Side-chain requirements of a minibinder for an AP3-complex subunit beta-A-like protein

The target is an AP3-complex subunit beta-A-like protein from the Pentapetalae group of flowering plants, and the sequence shown may be a single domain of it. Its binding site is a largely helical surface, with some loop residues alongside, that mixes hydrophobic and charged side chains. No binder described here has been made or assayed, and all structures and binding outcomes are computed.

Target sequence: MAGIRLHVIAPLVLVAAGKCARDPSVYVRKCADSVLPKLHDLRLEENTVGIEEIIGILLNDSSPCVVGAAAAAFSSVCPNNLSLVGRNYKRLREVLPDVEEWGKIVLIGILLRYVVARHGLVKESIMFSLHGTWNHRSEKDCSDTNSALDDNGNNRSL

Starting binder sequence: SREQYRRAEVLAREARRLHRELVRLYRRMVAEGKLSEEDVRMVKEEAELTAERLESLLRYLEEASQ

Backbone model:
Amino acid sequence: MAGIRLHVIAPLVLVAAGKCARDPSVYVRKCADSVLPKLHDLRLEENTVGIEEIIGILLNDSSPCVVGAAAAAFSSVCPNNLSLVGRNYKRLREVLPDVEEWGKIVLIGILLRYVVARHGLVKESIMFSLHGTWNHRSEKDCSDTNSALDDNGNNRSL
Amino acid sequence: SREQYRRAEVLAREARRLHRELVRLYRRMVAEGKLSEEDVRMVKEEAELTAERLESLLRYLEEASQ
């Protein structure tokens, strides 16, 4: 019974969460962070892309409070969506010192998963180039990863 | 190429920096009574295994490039 009513209301809550994520008030944006895991738990596939898009907006927030809550939501909803992390890596690294302790643990974990995953992709590329064992190189997501490093300035030239 | 190798080194160093920050944070939280010494040991062990694995891969790639 309650699940059926939530299914009808869930699309409206998603639209409201998106509006809250863009609100000028930090507290309203943090509320958006809190709603997304609950909305995800309804397991409505039609909402999945929208939820992840809102998490991406909130991860890019200027407030450490909002970013910390967004990291928790990310871990609960879409921990394997590394492109959201890569696009925001520099900002997440810069905001990290200002996030509260439990949020820091969550955020460092997210950044570590991204860095280790990216290292694996670079290693595979090196092995492919060195050994010539792949005749058709996959056009993979290296560009998204390169974007994140480009924002760090000189790392790209090295 | 040498640039790809250097990128792998940068990423390995970044992972090591993040692990050190995490271990420091866990130790501070143990001192505050929020975490246990076992929690710190587990995080430190994971960091060491990750660092060893990344360094071994870089050495293998460096040797293969010669």

The binder has 66 residues, forming two helices joined by a loop. Initially its first helix makes most of the contacts, running from the target's Ile126 past Val115 and Leu112 to Ile105. Each candidate adds swaps to the working design, the best binder so far, and is judged against it.

Candidate 1. Against the target, the R7Q+R17E+Y26Q+S65T form is predicted to perform worse than the working design. It has no reliable bound model, so only the old contacts can be read. The binder's Arg7 and Arg17 lie near the target's Arg118 and Arg93, and removing their positive charges might ease repulsion. However, Arg7 also rests on the target's Val122 and Tyr26 on its Ile105, while Ser65 has no stable contact. Lost packing may outweigh any electrostatic relief.

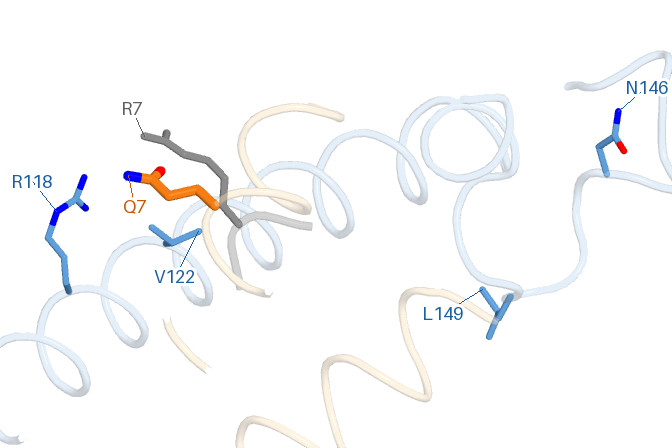
R7Q near the target's Arg118 and Val122, with the old side chain gray, the new one orange and target residues blue. Throughout, dashed lines are the polar contacts of just the one model drawn; a bond that most other predictions lack is treated as absent in the text.

Candidate 2. When Q4N+E14S+E21L+L22Y is introduced, predicted binding declines, and the binder's placement becomes uncertain. All of these first-helix positions touch the target. Gln4 hydrogen-bonds to the target's Ser125, Glu14 to its Tyr89, and both Glu14 and Glu21 form salt bridges with its Arg93. Serine and leucine cannot supply that charge, and tyrosine may be too large where Leu22 meets the target's Ile105 and Ile108.

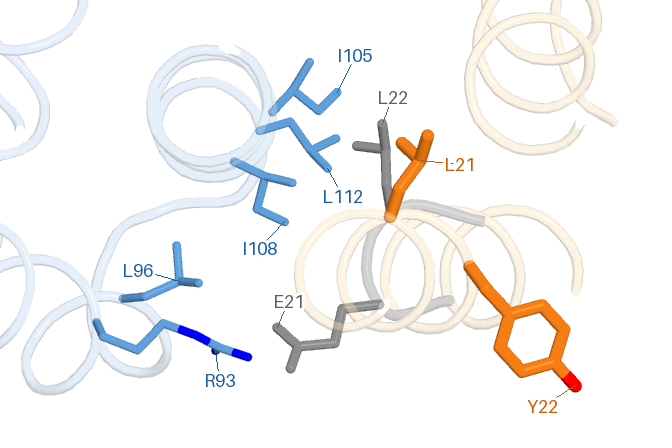
L22Y and E21L, overlaid on the earlier pose, near the target's Arg93, Ile105 and Ile108.

Candidate 3. The computed effect of R7K+E21Q+K34L on binding is a large reduction, with no dependable model of the complex. Lysine keeps the positive charge at binder position 7. The other swaps remove salt bridges, from Glu21 to the target's Arg93 and from Lys34, in the binder's loop, to the target's Glu101. These losses may contribute, but their shares cannot be separated.

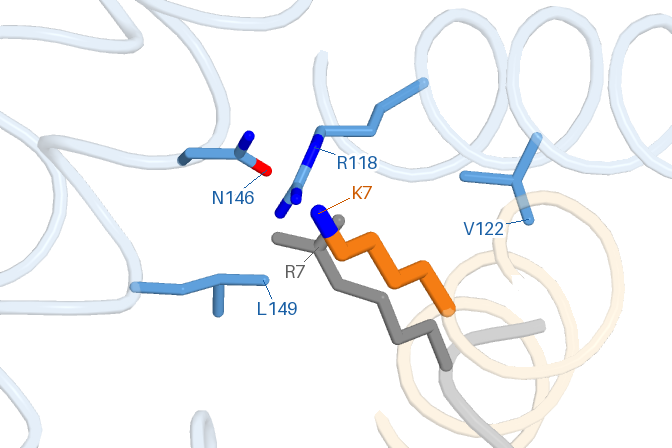
R7K, overlaid on the earlier pose, near the target's Arg118 and Val122.

Candidate 4. The R20E+L25R+E45R+S65A form is expected to bind less well than the working design, and its orientation is unresolved. Of the replaced residues, only Leu25 holds steady contacts, lying against the target's Glu101, Lys104 and Ile105. Arginine there would put a charge beside a hydrophobic side chain and a lysine, making it the likeliest cause.

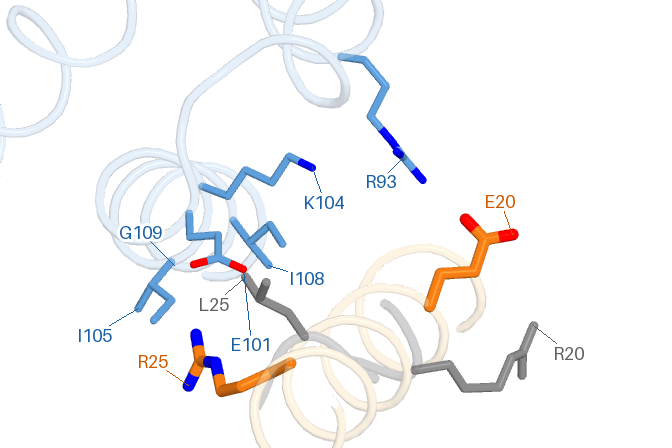
L25R and R20E, overlaid on the earlier pose, near the target's Glu101, Lys104 and Ile105.

Candidate 5. With E14W+A15L+H19M+K34Q introduced, predicted binding falls sharply, and no convincing complex emerges. Tryptophan removes the acid with which the binder's Glu14 engages the target's Tyr89 and Arg93, and glutamine forfeits the salt bridge to its Glu101. The binder's Ala15 grazes the target's Leu112 and Val115, and His19 rests on Leu112. Added bulk at positions 14 and 15 could also hold the helix off this surface.

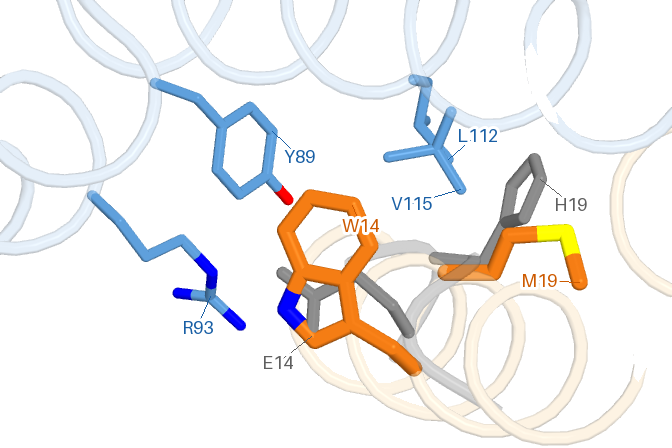
E14W and H19M, overlaid on the earlier pose, near the target's Tyr89, Arg93, Leu112 and Val115.

Candidate 6. The modelled effect of A8S+L22F+M29W+L61W is a large loss of binding, with no trustworthy pose. The binder's Ala8 only skims the target, but Leu22 contacts the target's Ile105 and Ile108, Met29 its Glu101, Trp102 and Ile105, and Leu61 its Lys123 and Ile126. Rigid aromatic rings may crowd sites that smaller, more flexible side chains already fill.

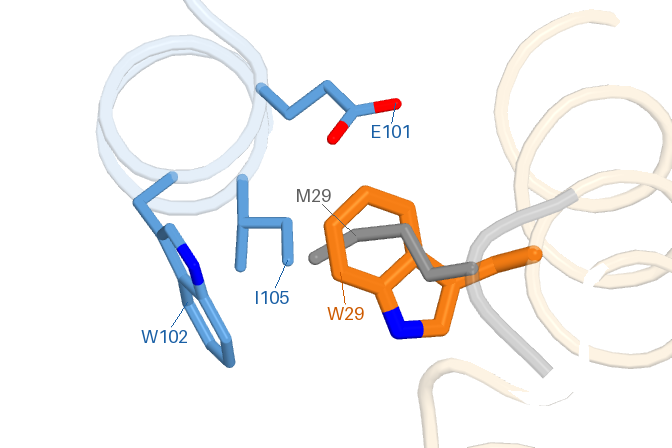
M29W, overlaid on the earlier pose, near the target's Glu101, Trp102 and Ile105.

Candidate 7. Against the target, the D39Q+A51G+R53E form is predicted to outperform the working design. None of these second-helix positions previously holds a steady contact. Gln39 now lies on the target's Trp102, Glu53 brushes its Val116, and Gly51 stays out of contact. The binder's Val43 also gains the target's Trp102 and Ile105, and Glu46 reaches its Arg113, although Met29 leaves Trp102. Closer engagement of the second helix may explain the gain, which belongs to the swaps jointly. All are carried forward.

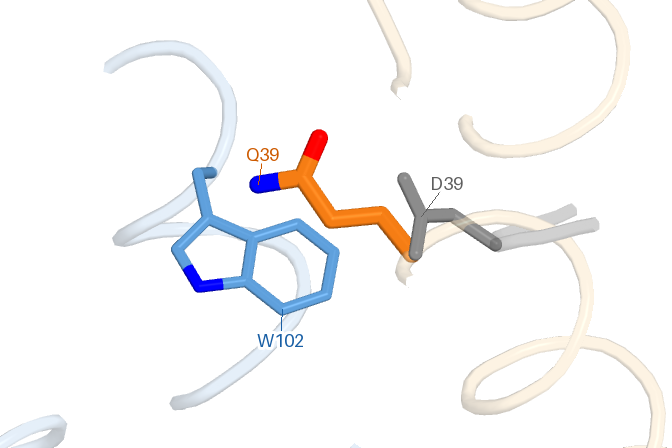
D39Q beside the target's Trp102, with the old binder overlaid on the new pose.

Candidate 8. When Q4R+L18V+L22F enters the working design, predicted binding drops steeply, and the pose is left undetermined. The binder's Leu18 lies against the target's Arg93, Leu111 and Leu112, which the shorter valine may fail to reach. Phenylalanine again enlarges Leu22 beside the target's Ile105 and Ile108, while arginine replaces the hydrogen-bonding Gln4. Poor fit at the leucine positions is a plausible cause.

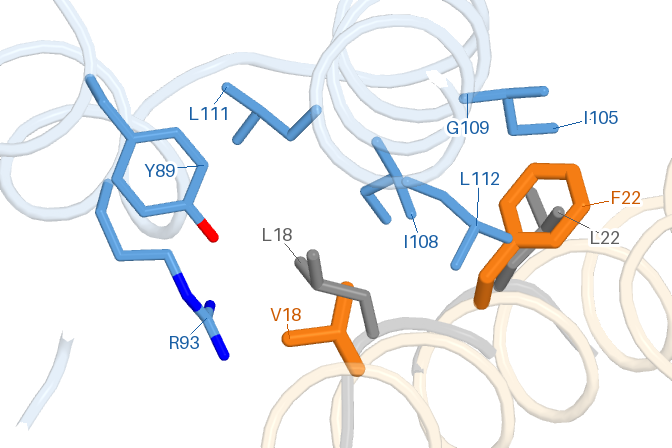
L18V and L22F, overlaid on the earlier pose, near the target's Ile105, Ile108, Leu111 and Leu112.

Candidate 9. The computed effect of A12L+L35D+T50D+A64G is a large reduction in binding, without a credible bound structure. The binder's Leu35 covers the target's Trp102 and Ile105, and Thr50 touches its Leu112. Aspartate at either position would press a charge against nonpolar surface, probably at a high cost in lost hydration. Leucine also enlarges Ala12, which just reaches the target's His119, while Ala64 has no regular partner.

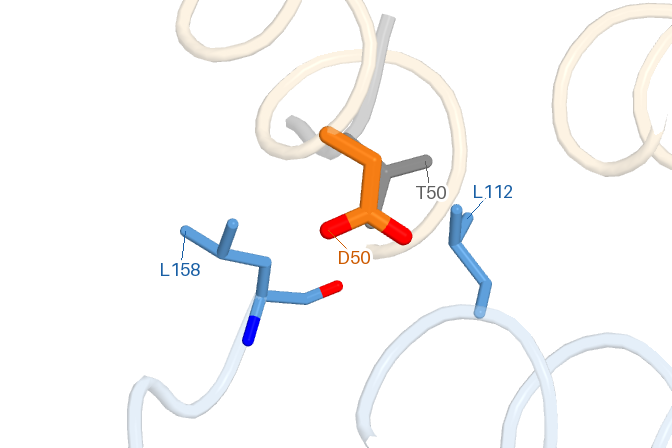
T50D near the target's Leu112 and Leu158.

Candidate 10. The L54I form is predicted to bind better than the working design. Leu54, on the second helix, has no steady contact by this stage, and Ile54 only grazes the target's Leu112. The binder's Lys34 gains packing on the target's Glu101, while Leu57 loses the target's Lys123. The gain belongs to this single swap, though such small contact changes hardly explain it; the different branching may adjust how the helices sit. Ile54 is retained.

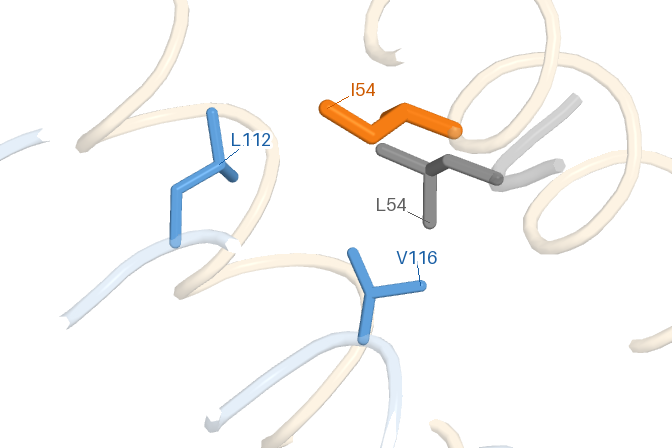
L54I near the target's Leu112 and Val116.

Candidate 11. When Q4E+R6Q+E14D is introduced, predicted binding holds about steady. Asp14 preserves the hydrogen bond to the target's Tyr89 and the salt bridge to its Arg93, suggesting that a shorter acid can serve, although it no longer packs on Val115. Position 4 loses the target's Ile126, and position 6 remains out of contact. The binder shifts, with Ala15 settling on the target's Val115, Leu11 trading the target's His119 for Tyr89, and Glu53 pairing with its Lys123 as Glu21 releases Arg93. These exchanges appear to balance, and the swaps are not kept.

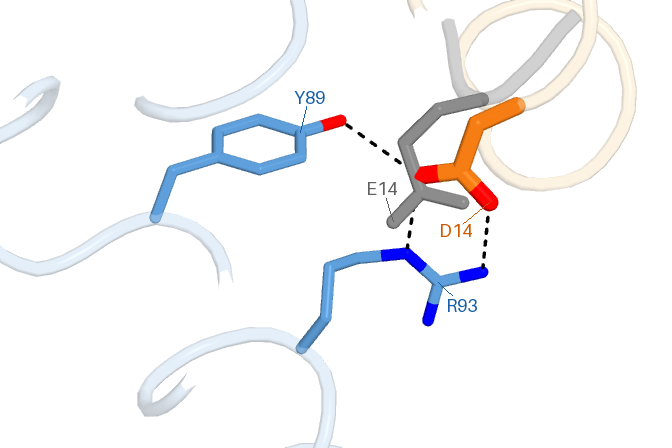
E14D beside the target's Tyr89 and Arg93, with the old binder overlaid on the new pose.

Candidate 12. The modelled effect of R7S+V10N+H19I+V43M is a large reduction in binding. Ser7 only skims the target's Val122, whereas Arg7 packs on both Val122 and Leu158. Ile19 maintains contact with the target's Leu112, and position 10 remains free. Met43 loses the target's Trp102 and Ile105, the binder's Leu35 also leaves Trp102, and Glu46 parts from the target's Arg113. New first-helix contacts with the target's Glu101 and Ile105 apparently fail to offset the packing lost at both ends of the interface.

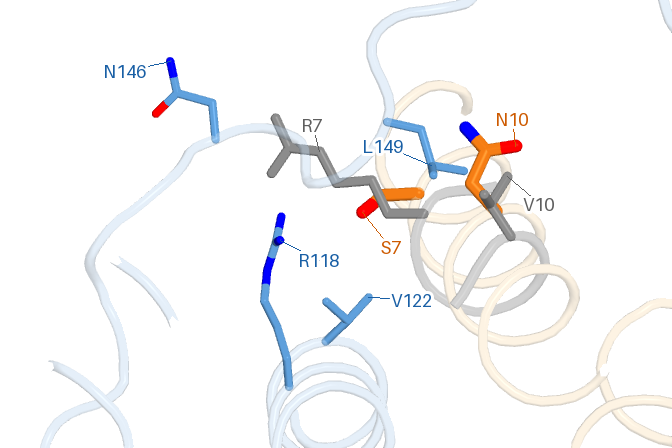
R7S and V10N near the target's Arg118 and Val122, with the old binder overlaid on the new pose.

Candidate 13. Against the target, the L57Y form is predicted to perform worse than the working design. Leu57, on the second helix, rests on the target's His119, and tyrosine keeps that contact while adding Lys123. The contacts therefore do not explain the decline, although a larger, more polar side chain may fit less comfortably here.

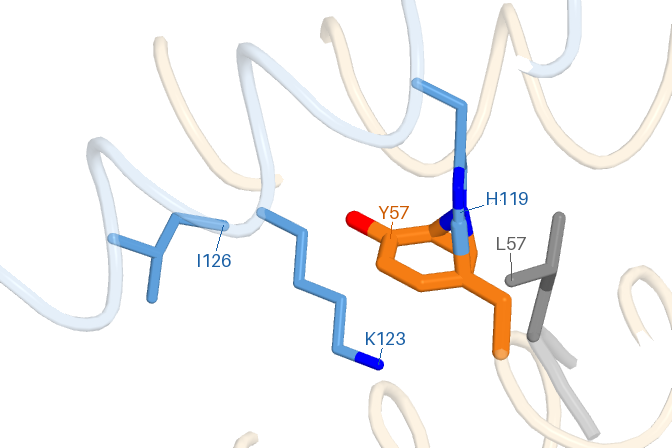
L57Y near the target's His119, Lys123 and Ile126.

Candidate 14. With E37P+V43T+E46N+L58E introduced, predicted binding improves. Thr43 touches the target's Trp102 and Ile105 more lightly than valine, and Asn46 gives up the salt bridge to its Arg113. Pro37 and Glu58, like their predecessors, have no stable target contact, while the binder's Leu11 gains the target's Leu149. These changes do not readily account for the improvement. Proline often suits the start of a helix, so an effect on the binder's own fold is possible. The whole set joins the working design.

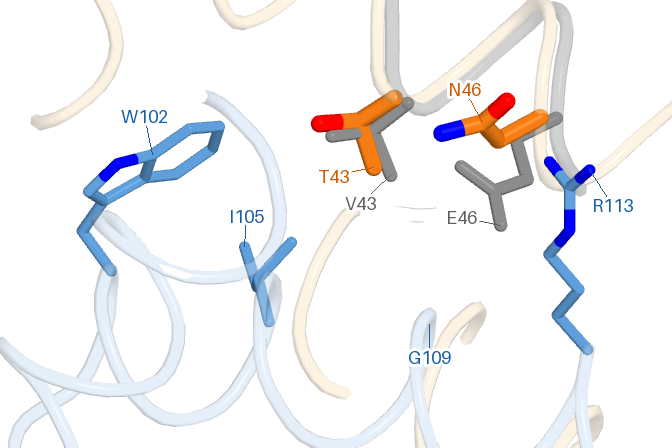
V43T and E46N near the target's Trp102, Ile105 and Arg113.

Candidate 15. The computed effect of N46Q on binding is roughly neutral. Asn46 has no steady partner, the longer glutamine just reaches the target's Gly109, and the binder's Leu11 loses the target's Leu149. Either amide seems acceptable at this peripheral position, and Asn46 stays.

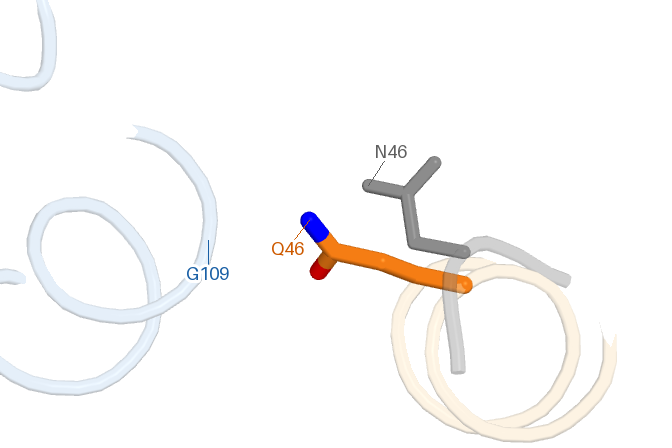
N46Q near the target's Gly109.

Candidate 16. The L11V+L22Q+Y26W form is expected to bind far worse than the working design, and cannot be placed with confidence. The binder's Leu11 nestles among the target's Val115, Arg118, His119 and Leu149, a space valine would probably underfill. Glutamine puts a polar group where Leu22 meets the target's Ile105 and Ile108, and tryptophan enlarges Tyr26, now only in glancing contact with Ile105. Any of these could contribute.

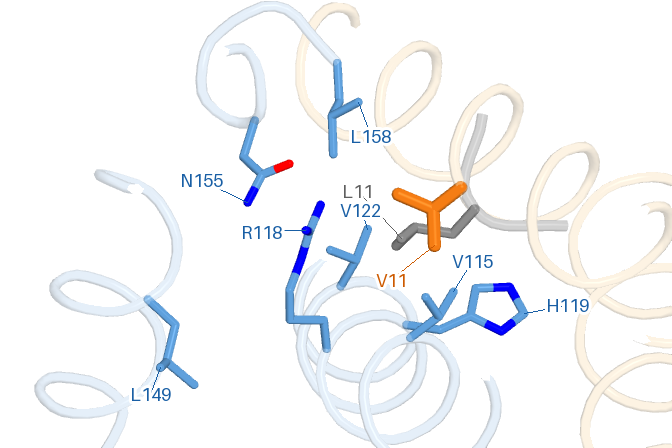
L11V near the target's Val115, Arg118, His119 and Leu149.

Candidate 17. When L57K is introduced, predicted binding declines sharply. Lys57 leaves the target's His119, hydrogen-bonds to the backbone of its Val116, and lies against its Gly120 and Lys123. The binder's Ile54, Tyr60 and Leu61 gain contacts with the target's Val116, Met127 and Ile126, respectively, yet these do not rescue it. A positive charge beside Lys123 may be costly, and the result with tyrosine likewise suggests that this site prefers a compact, nonpolar residue.

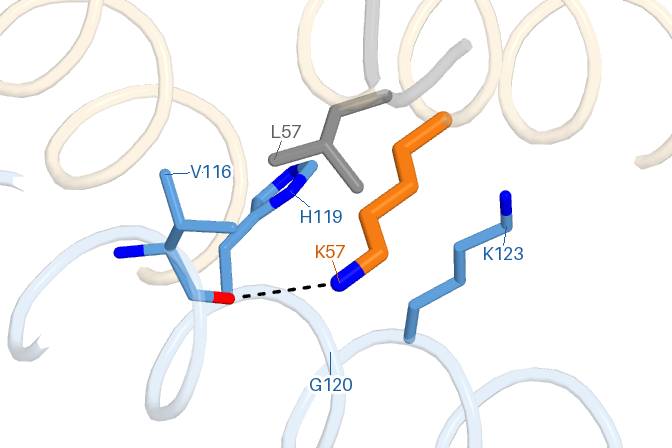
L57K near the target's Val116, His119, Gly120 and Lys123, with the old binder overlaid on the new pose.

The best design overall is candidate 14, which carries E37P+D39Q+V43T+E46N+A51G+R53E+L54I+L58E relative to the start. It is predicted to bind far better than the starting binder, and its interface is modelled with confidence. Every retained swap lies in the second helix.

Final binder sequence: SREQYRRAEVLAREARRLHRELVRLYRRMVAEGKLSPEQVRMTKENAELTGEEIESLERYLEEASQ

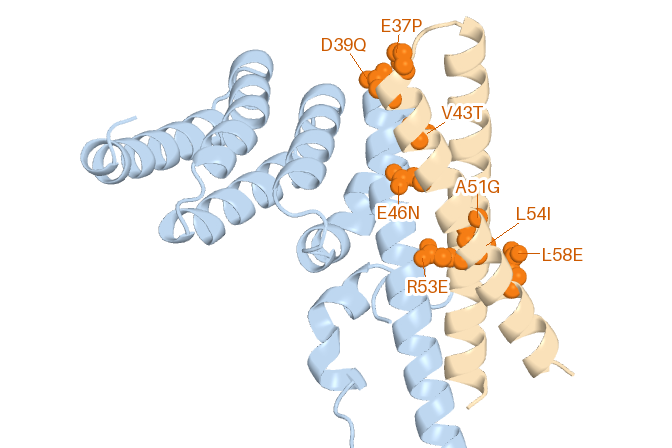
The final complex, with the target pale blue, the binder pale orange and side chains that differ from the start as orange spheres.

For this target, the predictions favor a binder with a row of leucines along its first helix: Leu11 at the target's Val115 and His119, Leu18 at Leu111 and Leu112, Leu22 at Ile105 and Ile108, and Leu25 at Lys104 and Ile105. The binder's Met29, Leu35 and Gln39 cover the target's Trp102 and Ile105 region, and its Arg7 supplies a long side chain over the target's Val122. The favored charge pairings are an acid at binder position 14, facing the target's Tyr89 and Arg93, and Lys34, facing its Glu101. On the second helix, the predictions prefer isoleucine to leucine at position 54, prefer leucine to tyrosine or lysine at 57, and accept either amide at 46.

They weigh against shortening the first-helix leucines, crowding their sites with aromatic rings, and placing charges on hydrophobic patches, as at binder positions 25, 35 and 50. These cautions come from combined swaps and are less certain than the single-swap results at 46, 54 and 57, which also show that additional contacts need not improve predicted binding.